# Reading the interface of a minibinder against the HslUV ATPase

The starting design is a 68-residue minibinder that rests its second and third helices on a largely helical target surface. That target comes from the molecular chaperone and ATPase component of the HslUV protease of Gammaproteobacteria. All structures and binding outcomes here are computed predictions, untested by experiment.

Target sequence: MQGRLPIRVELSALTAEDFERILTEPNASLTEQYKALMATEGVSIEFTQDAIKKIAEAAFRVNEKTENIGARRLHTVMERLMDKISFDASDMNGQTVNIDAAYVIEALGEVIENEDLSRFIL

Starting binder: SESERILREKERELEALKRARLSGREKRKILFRIMWEATDKLFVEGDKEALDRSKAMIEEARFAIRGQ

Binder helix 2 lays F32, M35, W36 and T39 across a mostly nonpolar patch that includes target L30, Y34 and M78, while binder R28 and K29 form salt bridges with target E41 and D83. Helix 3 runs from the target's loop at N27 to its helix at T40.

Each mutant is compared with the parent, meaning the best design so far.

## The middle of helix 2

Problem: What happens when D40V replaces an aspartate in binder helix 2 with valine?

Solution: The mutant is predicted to bind far better and becomes the parent. The aspartate only grazes target L14, I22 and L74, whereas valine settles against I22. These neighbours are all hydrophobic, so the gain probably comes from removing a poorly accommodated charge and supplying a matching surface.

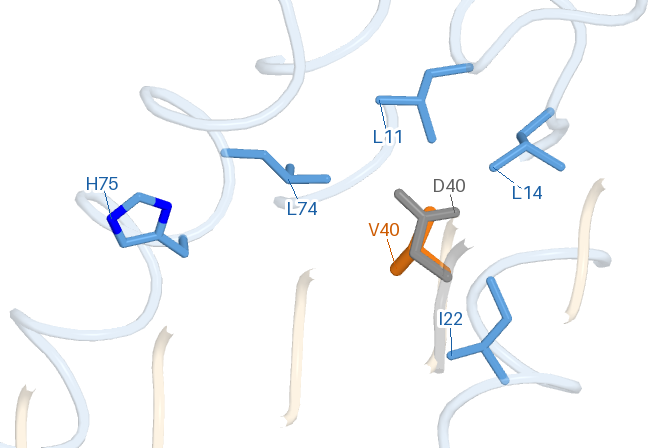
D40V, with the old side chain in gray, the new one in orange, and target L11, L14, I22, L74 and H75 in blue. Here and below, any dashes link polar atoms that lie close in one sampled model; the text goes by what most predictions agree on, which may be fewer bonds.

Problem: How does M35W, a tryptophan for a methionine in the same helix, fare?

Solution: Predicted binding is far worse, so M35 stays. Methionine fits against target L30, Q33 and Y34. The mutant cannot be placed on the target with confidence, leaving no new contacts to interpret. A rigid double ring may be too bulky for a space that suits a flexible chain.

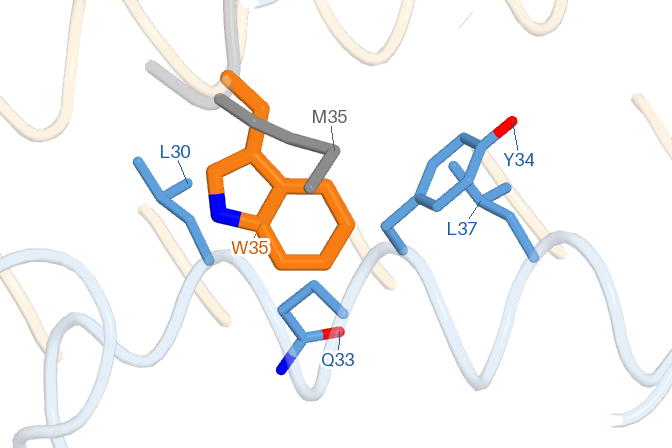
M35W beside target L30, Q33, Y34 and L37.

## The target's N27 loop and the charges of helix 2

Problem: L51V shortens a leucine in binder helix 3. What follows?

Solution: This mutant is expected to bind far worse and is dropped. Leucine rests on target N27, but valine scarcely reaches N27 or A28. Lost reach is the likely cost, and a new contact between binder K29 and target M82 does not offset it.

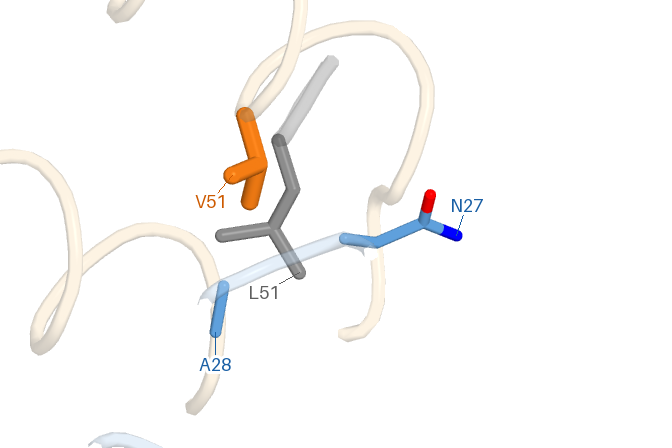
L51V with target N27 and A28.

Problem: What does reversing a charge in helix 2 with R33E do?

Solution: Predicted binding hardly moves, and the parent is retained. Both side chains lie against target H75. Glutamate also sits near the like charge of target E79, while binder V44 gains a contact with target E10. These effects may cancel, or both may be small.

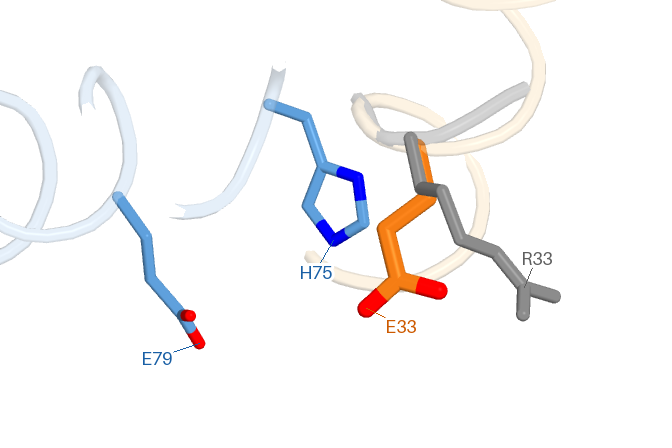
R33E near target H75 and E79.

Problem: Back in helix 3, how does leucine's isomer perform in L51I?

Solution: It is predicted to bind worse, so leucine remains. Isoleucine gives up the packing on target N27 and only brushes A28, and binder K55 loses touch with target Q33. Since isoleucine matches leucine in size, shape seems to matter: like valine, it branches next to the backbone, placing less bulk at the tip.

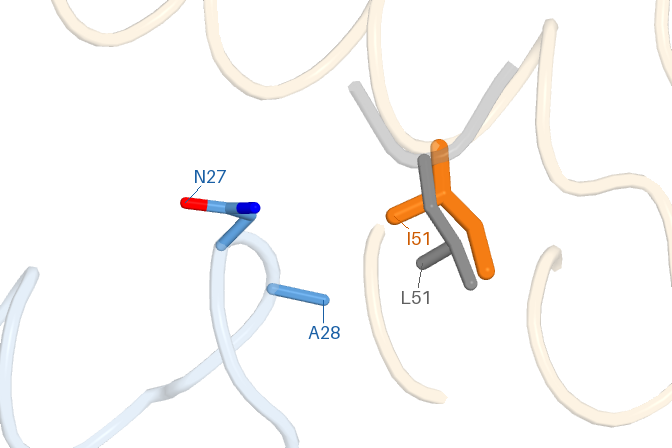
L51I with target N27 and A28.

Problem: Does trimming a helix 2 glutamate with E45A change anything?

Solution: The mutant is modelled to bind about as well as the parent and is not kept. Neither side chain holds a steady contact with the target, which probably explains the indifference. Binder V44 again picks up target E10, without evident benefit.

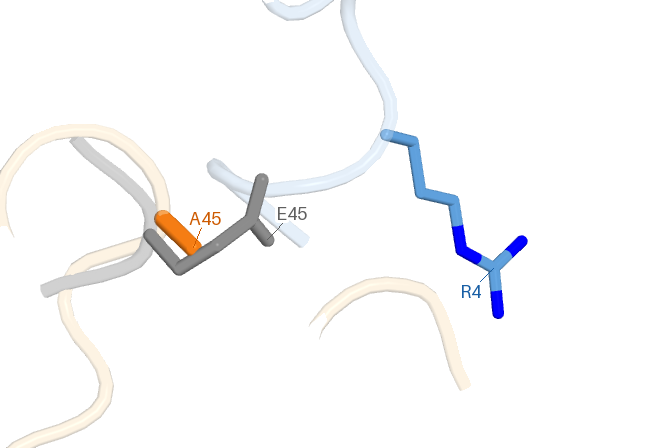
E45A with target R4.

## Around target T40 and P26

Problem: What comes of R66F, an aromatic ring for an arginine late in helix 3?

Solution: Binding is predicted to be better, and this mutant becomes the parent. Both residues contact target T40, whose methyl group may favor a nonpolar partner. Binder R28 also gains packing and hydrogen bonds with that threonine, while binder K55 loses its packing on target N27 and Q33. Part of the benefit may therefore be indirect.

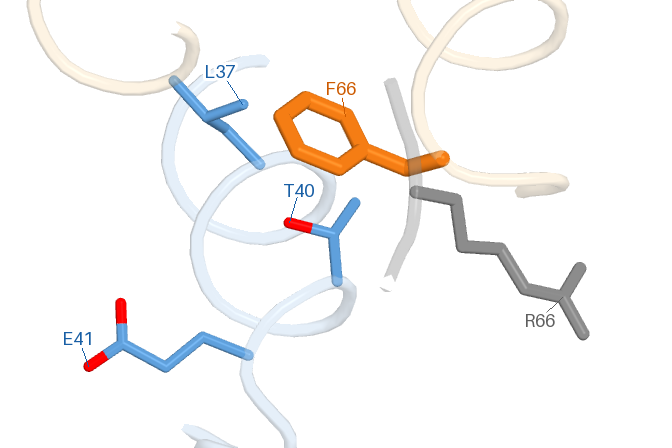
R66F beside target L37, T40 and E41.

Problem: How does helix 3 respond when K55H turns a lysine into histidine?

Solution: The prediction is for worse binding, and K55 is retained. Lysine donates a hydrogen bond to the backbone of target P26, whereas histidine leans on target Q33 instead. The shorter, stiffer side chain probably cannot span the distance to the loop.

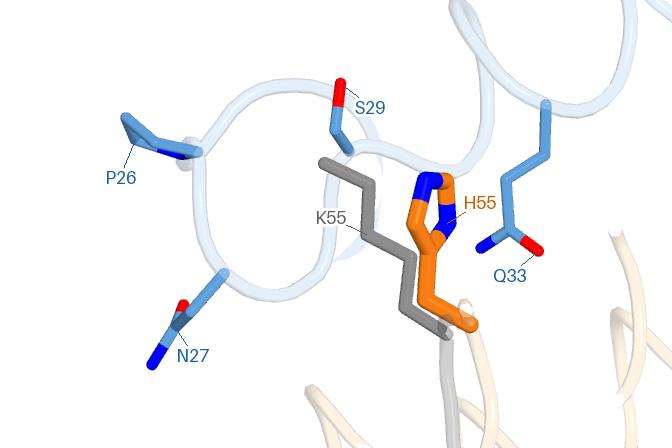
K55H among target P26, N27, S29 and Q33.

Problem: R28L puts leucine in place of an arginine early in helix 2. What is the result?

Solution: The mutant is expected to bind worse and is set aside. Leucine still touches target L37 and E41, but loses arginine's salt bridge to E41 and its packing and hydrogen bonds with target T40. Binder R25 forms new salt bridges with target E41 and D83, apparently too little to replace that network.

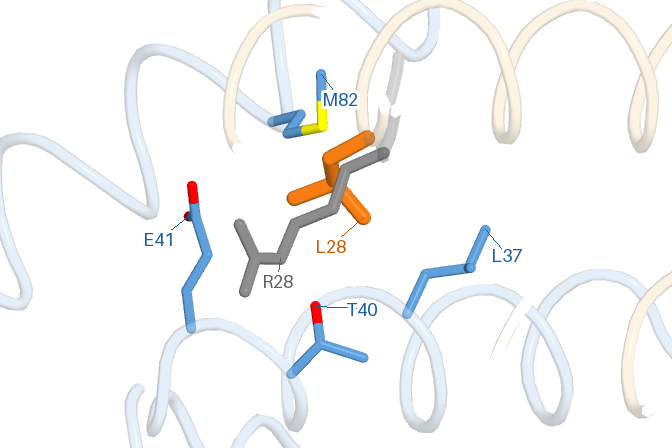
R28L with target L37, T40, E41 and M82.

## The aromatic residues of helix 2

Problem: What does adding a hydroxyl group through F43Y do?

Solution: Predicted binding is about the same, and the parent stands. Both rings contact target L14, D18, R21 and I22, and tyrosine adds a hydrogen bond to D18. Meanwhile binder R28 loses its packing on target T40 and its bond to that backbone. The changes may balance, and a new hydrogen bond often earns little when it replaces bonds to water.

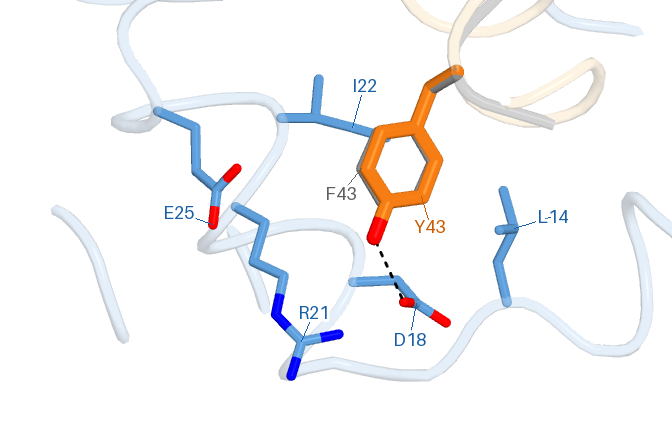
F43Y among target L14, D18, R21, I22 and E25.

Problem: W36V exchanges the largest side chain for a small one in mid-helix. How does it compare?

Solution: This mutant is predicted to bind better and takes over as parent. Tryptophan touches target L23, L30, A59, L74, H75 and M78, of which valine keeps L30, L74 and H75. Binder L51 and K55 gain contacts with target A28 and Q33, while binder E37 and V44 lose theirs with target R72 and E10. The contacts alone do not explain the gain, though less bulk may let the helices sit more comfortably.

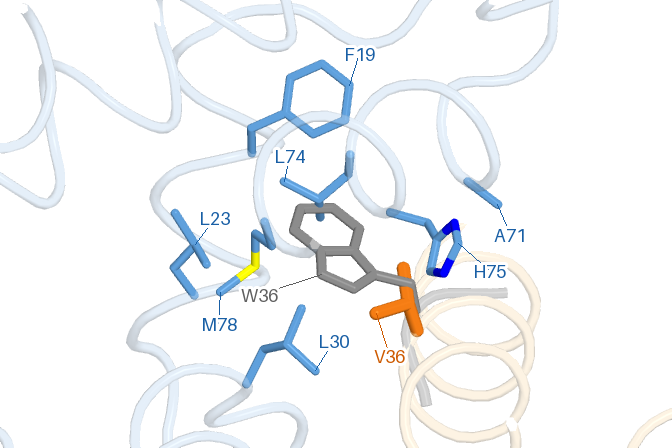
W36V with target residues including L23, L30, L74, H75 and M78.

## The ends of helix 3

Problem: What happens if F66L replaces the ring late in helix 3 with leucine?

Solution: Computed binding is essentially level, so F66 stays. Leucine covers target T40 as phenylalanine does, suggesting that aromaticity is unnecessary. Binder T39 gains a hydrogen bond to target Q33, while binder R28 and Q68 lose theirs to the target backbone at T40 and A39.

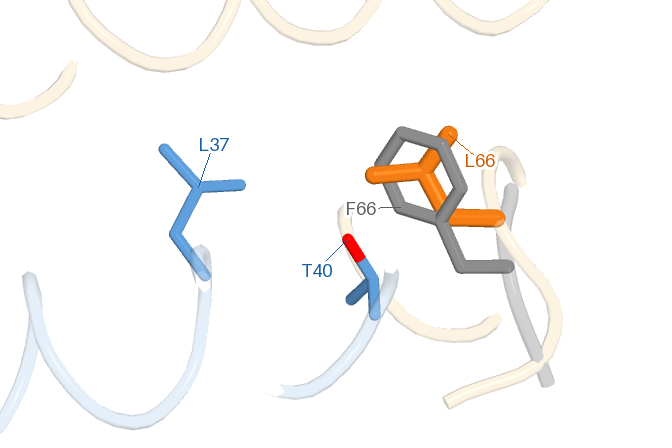
F66L beside target L37 and T40.

Problem: And what about proline at that position, F66P?

Solution: Worse binding is predicted, and the mutation is discarded. Proline makes no lasting contact where phenylalanine meets target T40. The same two backbone hydrogen bonds disappear as with leucine, and binder Q68 also slips off target T40. Lost packing is thus a plausible cause, perhaps compounded by proline's tendency to disrupt helices.

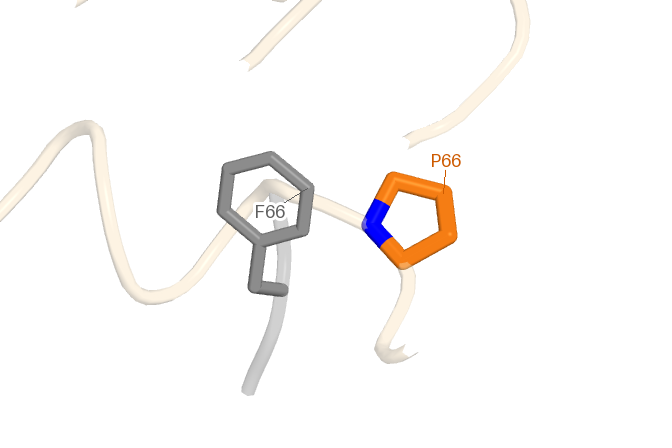
F66P, with the old binder laid onto the new pose and no target residue near enough to draw.

Problem: At the other end of helix 3, what is the effect of removing a charge with K48L?

Solution: The mutant is expected to bind much like the parent, which is kept. Lysine and leucine both rest against target N27, so this contact probably depends little on charge.

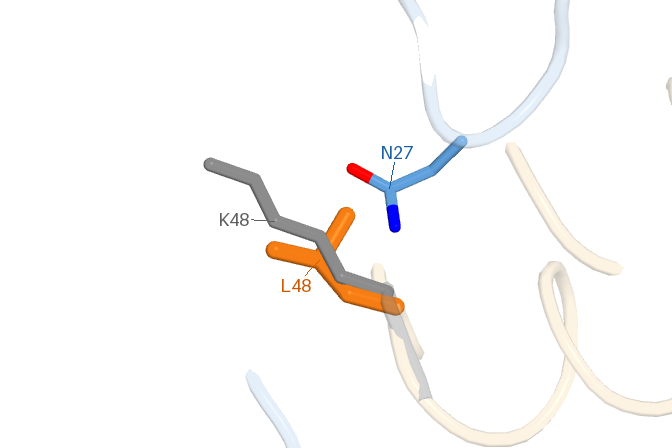
K48L next to target N27.

## The flanks of the interface

Problem: How does a tyrosine in helix 2, R33Y, compare with arginine?

Solution: No real change in binding is predicted, and R33 remains. Tyrosine preserves the contact with target H75, and binder T39 gains a hydrogen bond to target Q33. Positive, negative and aromatic side chains all appear acceptable here.

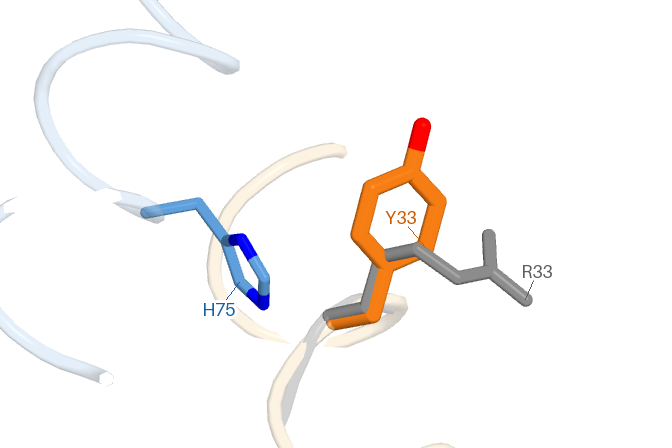
R33Y next to target H75.

Problem: Q68R places a positive side chain at the binder's C-terminus. What does that do?

Solution: Modelled binding holds steady, and the mutation is not adopted. Arginine keeps glutamine's contact with target T40 but lacks its hydrogen bond to the backbone of target A39. Binder T39 again bonds to target Q33. That may compensate, or a bond from the chain's end may be worth little.

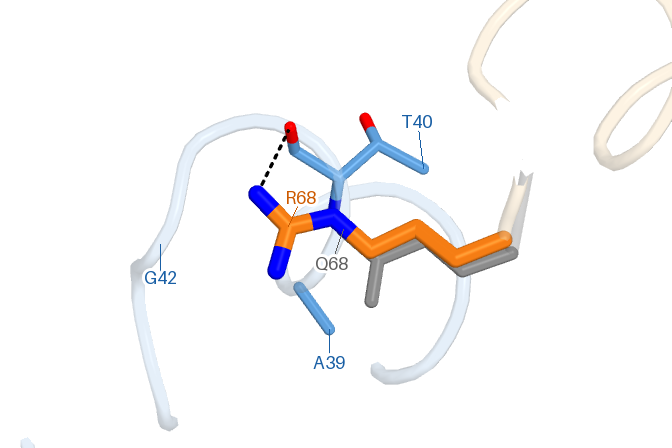
Q68R near target A39, T40 and G42.

Problem: What happens when F43V swaps a helix 2 ring for valine?

Solution: The mutant is predicted to bind worse, so the parent keeps F43. Phenylalanine spans target D18, R21 and I22, while valine reaches only I22. Binder V44 and L51 also lose contact with target L14 and A28, and binder D52 loses its hydrogen bond to target N27. The ring probably both covers this patch and steadies its neighbours.

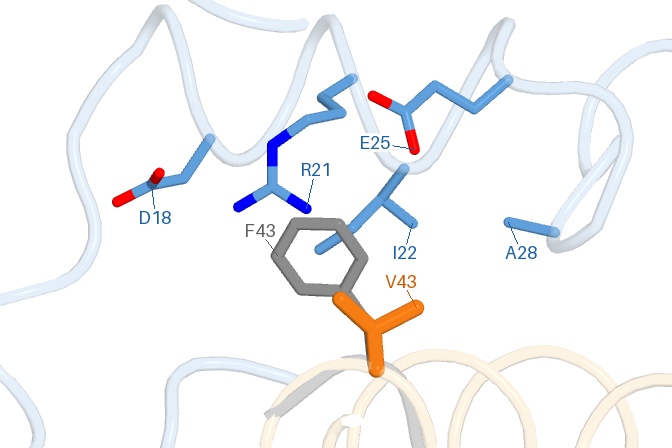
F43V among target D18, R21, I22, E25 and A28.

## The whole interface

The best design carries W36V + D40V + R66F and is predicted to bind far better than the start.

Final binder: SESERILREKERELEALKRARLSGREKRKILFRIMVEATVKLFVEGDKEALDRSKAMIEEARFAIFGQ

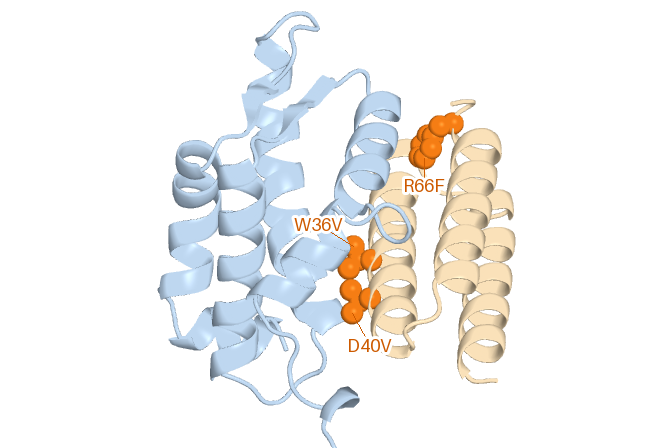
The final complex, with the target in pale blue, the binder in pale orange and the side chains that differ from the start as orange spheres.

Along binder helix 2, the predictions favor nonpolar side chains sized to each site: valine at 36 and 40, facing target L74 and I22 respectively, methionine at 35, and an aromatic ring at 43. On helix 3, they favor leucine at 51 against the target's N27 loop, and phenylalanine or leucine at 66 against target T40.

They also favor two long, positively charged binder residues: R28, pairing with target T40 and E41, and K55, reaching the backbone of target P26. Binder positions 33, 45, 48 and 68 tolerate the substitutions tried. The predictions argue against aspartate at 40, tryptophan at 35 or 36, valine at 43, valine or isoleucine at 51, proline at 66, and replacements that give up the polar bonds of 28 and 55.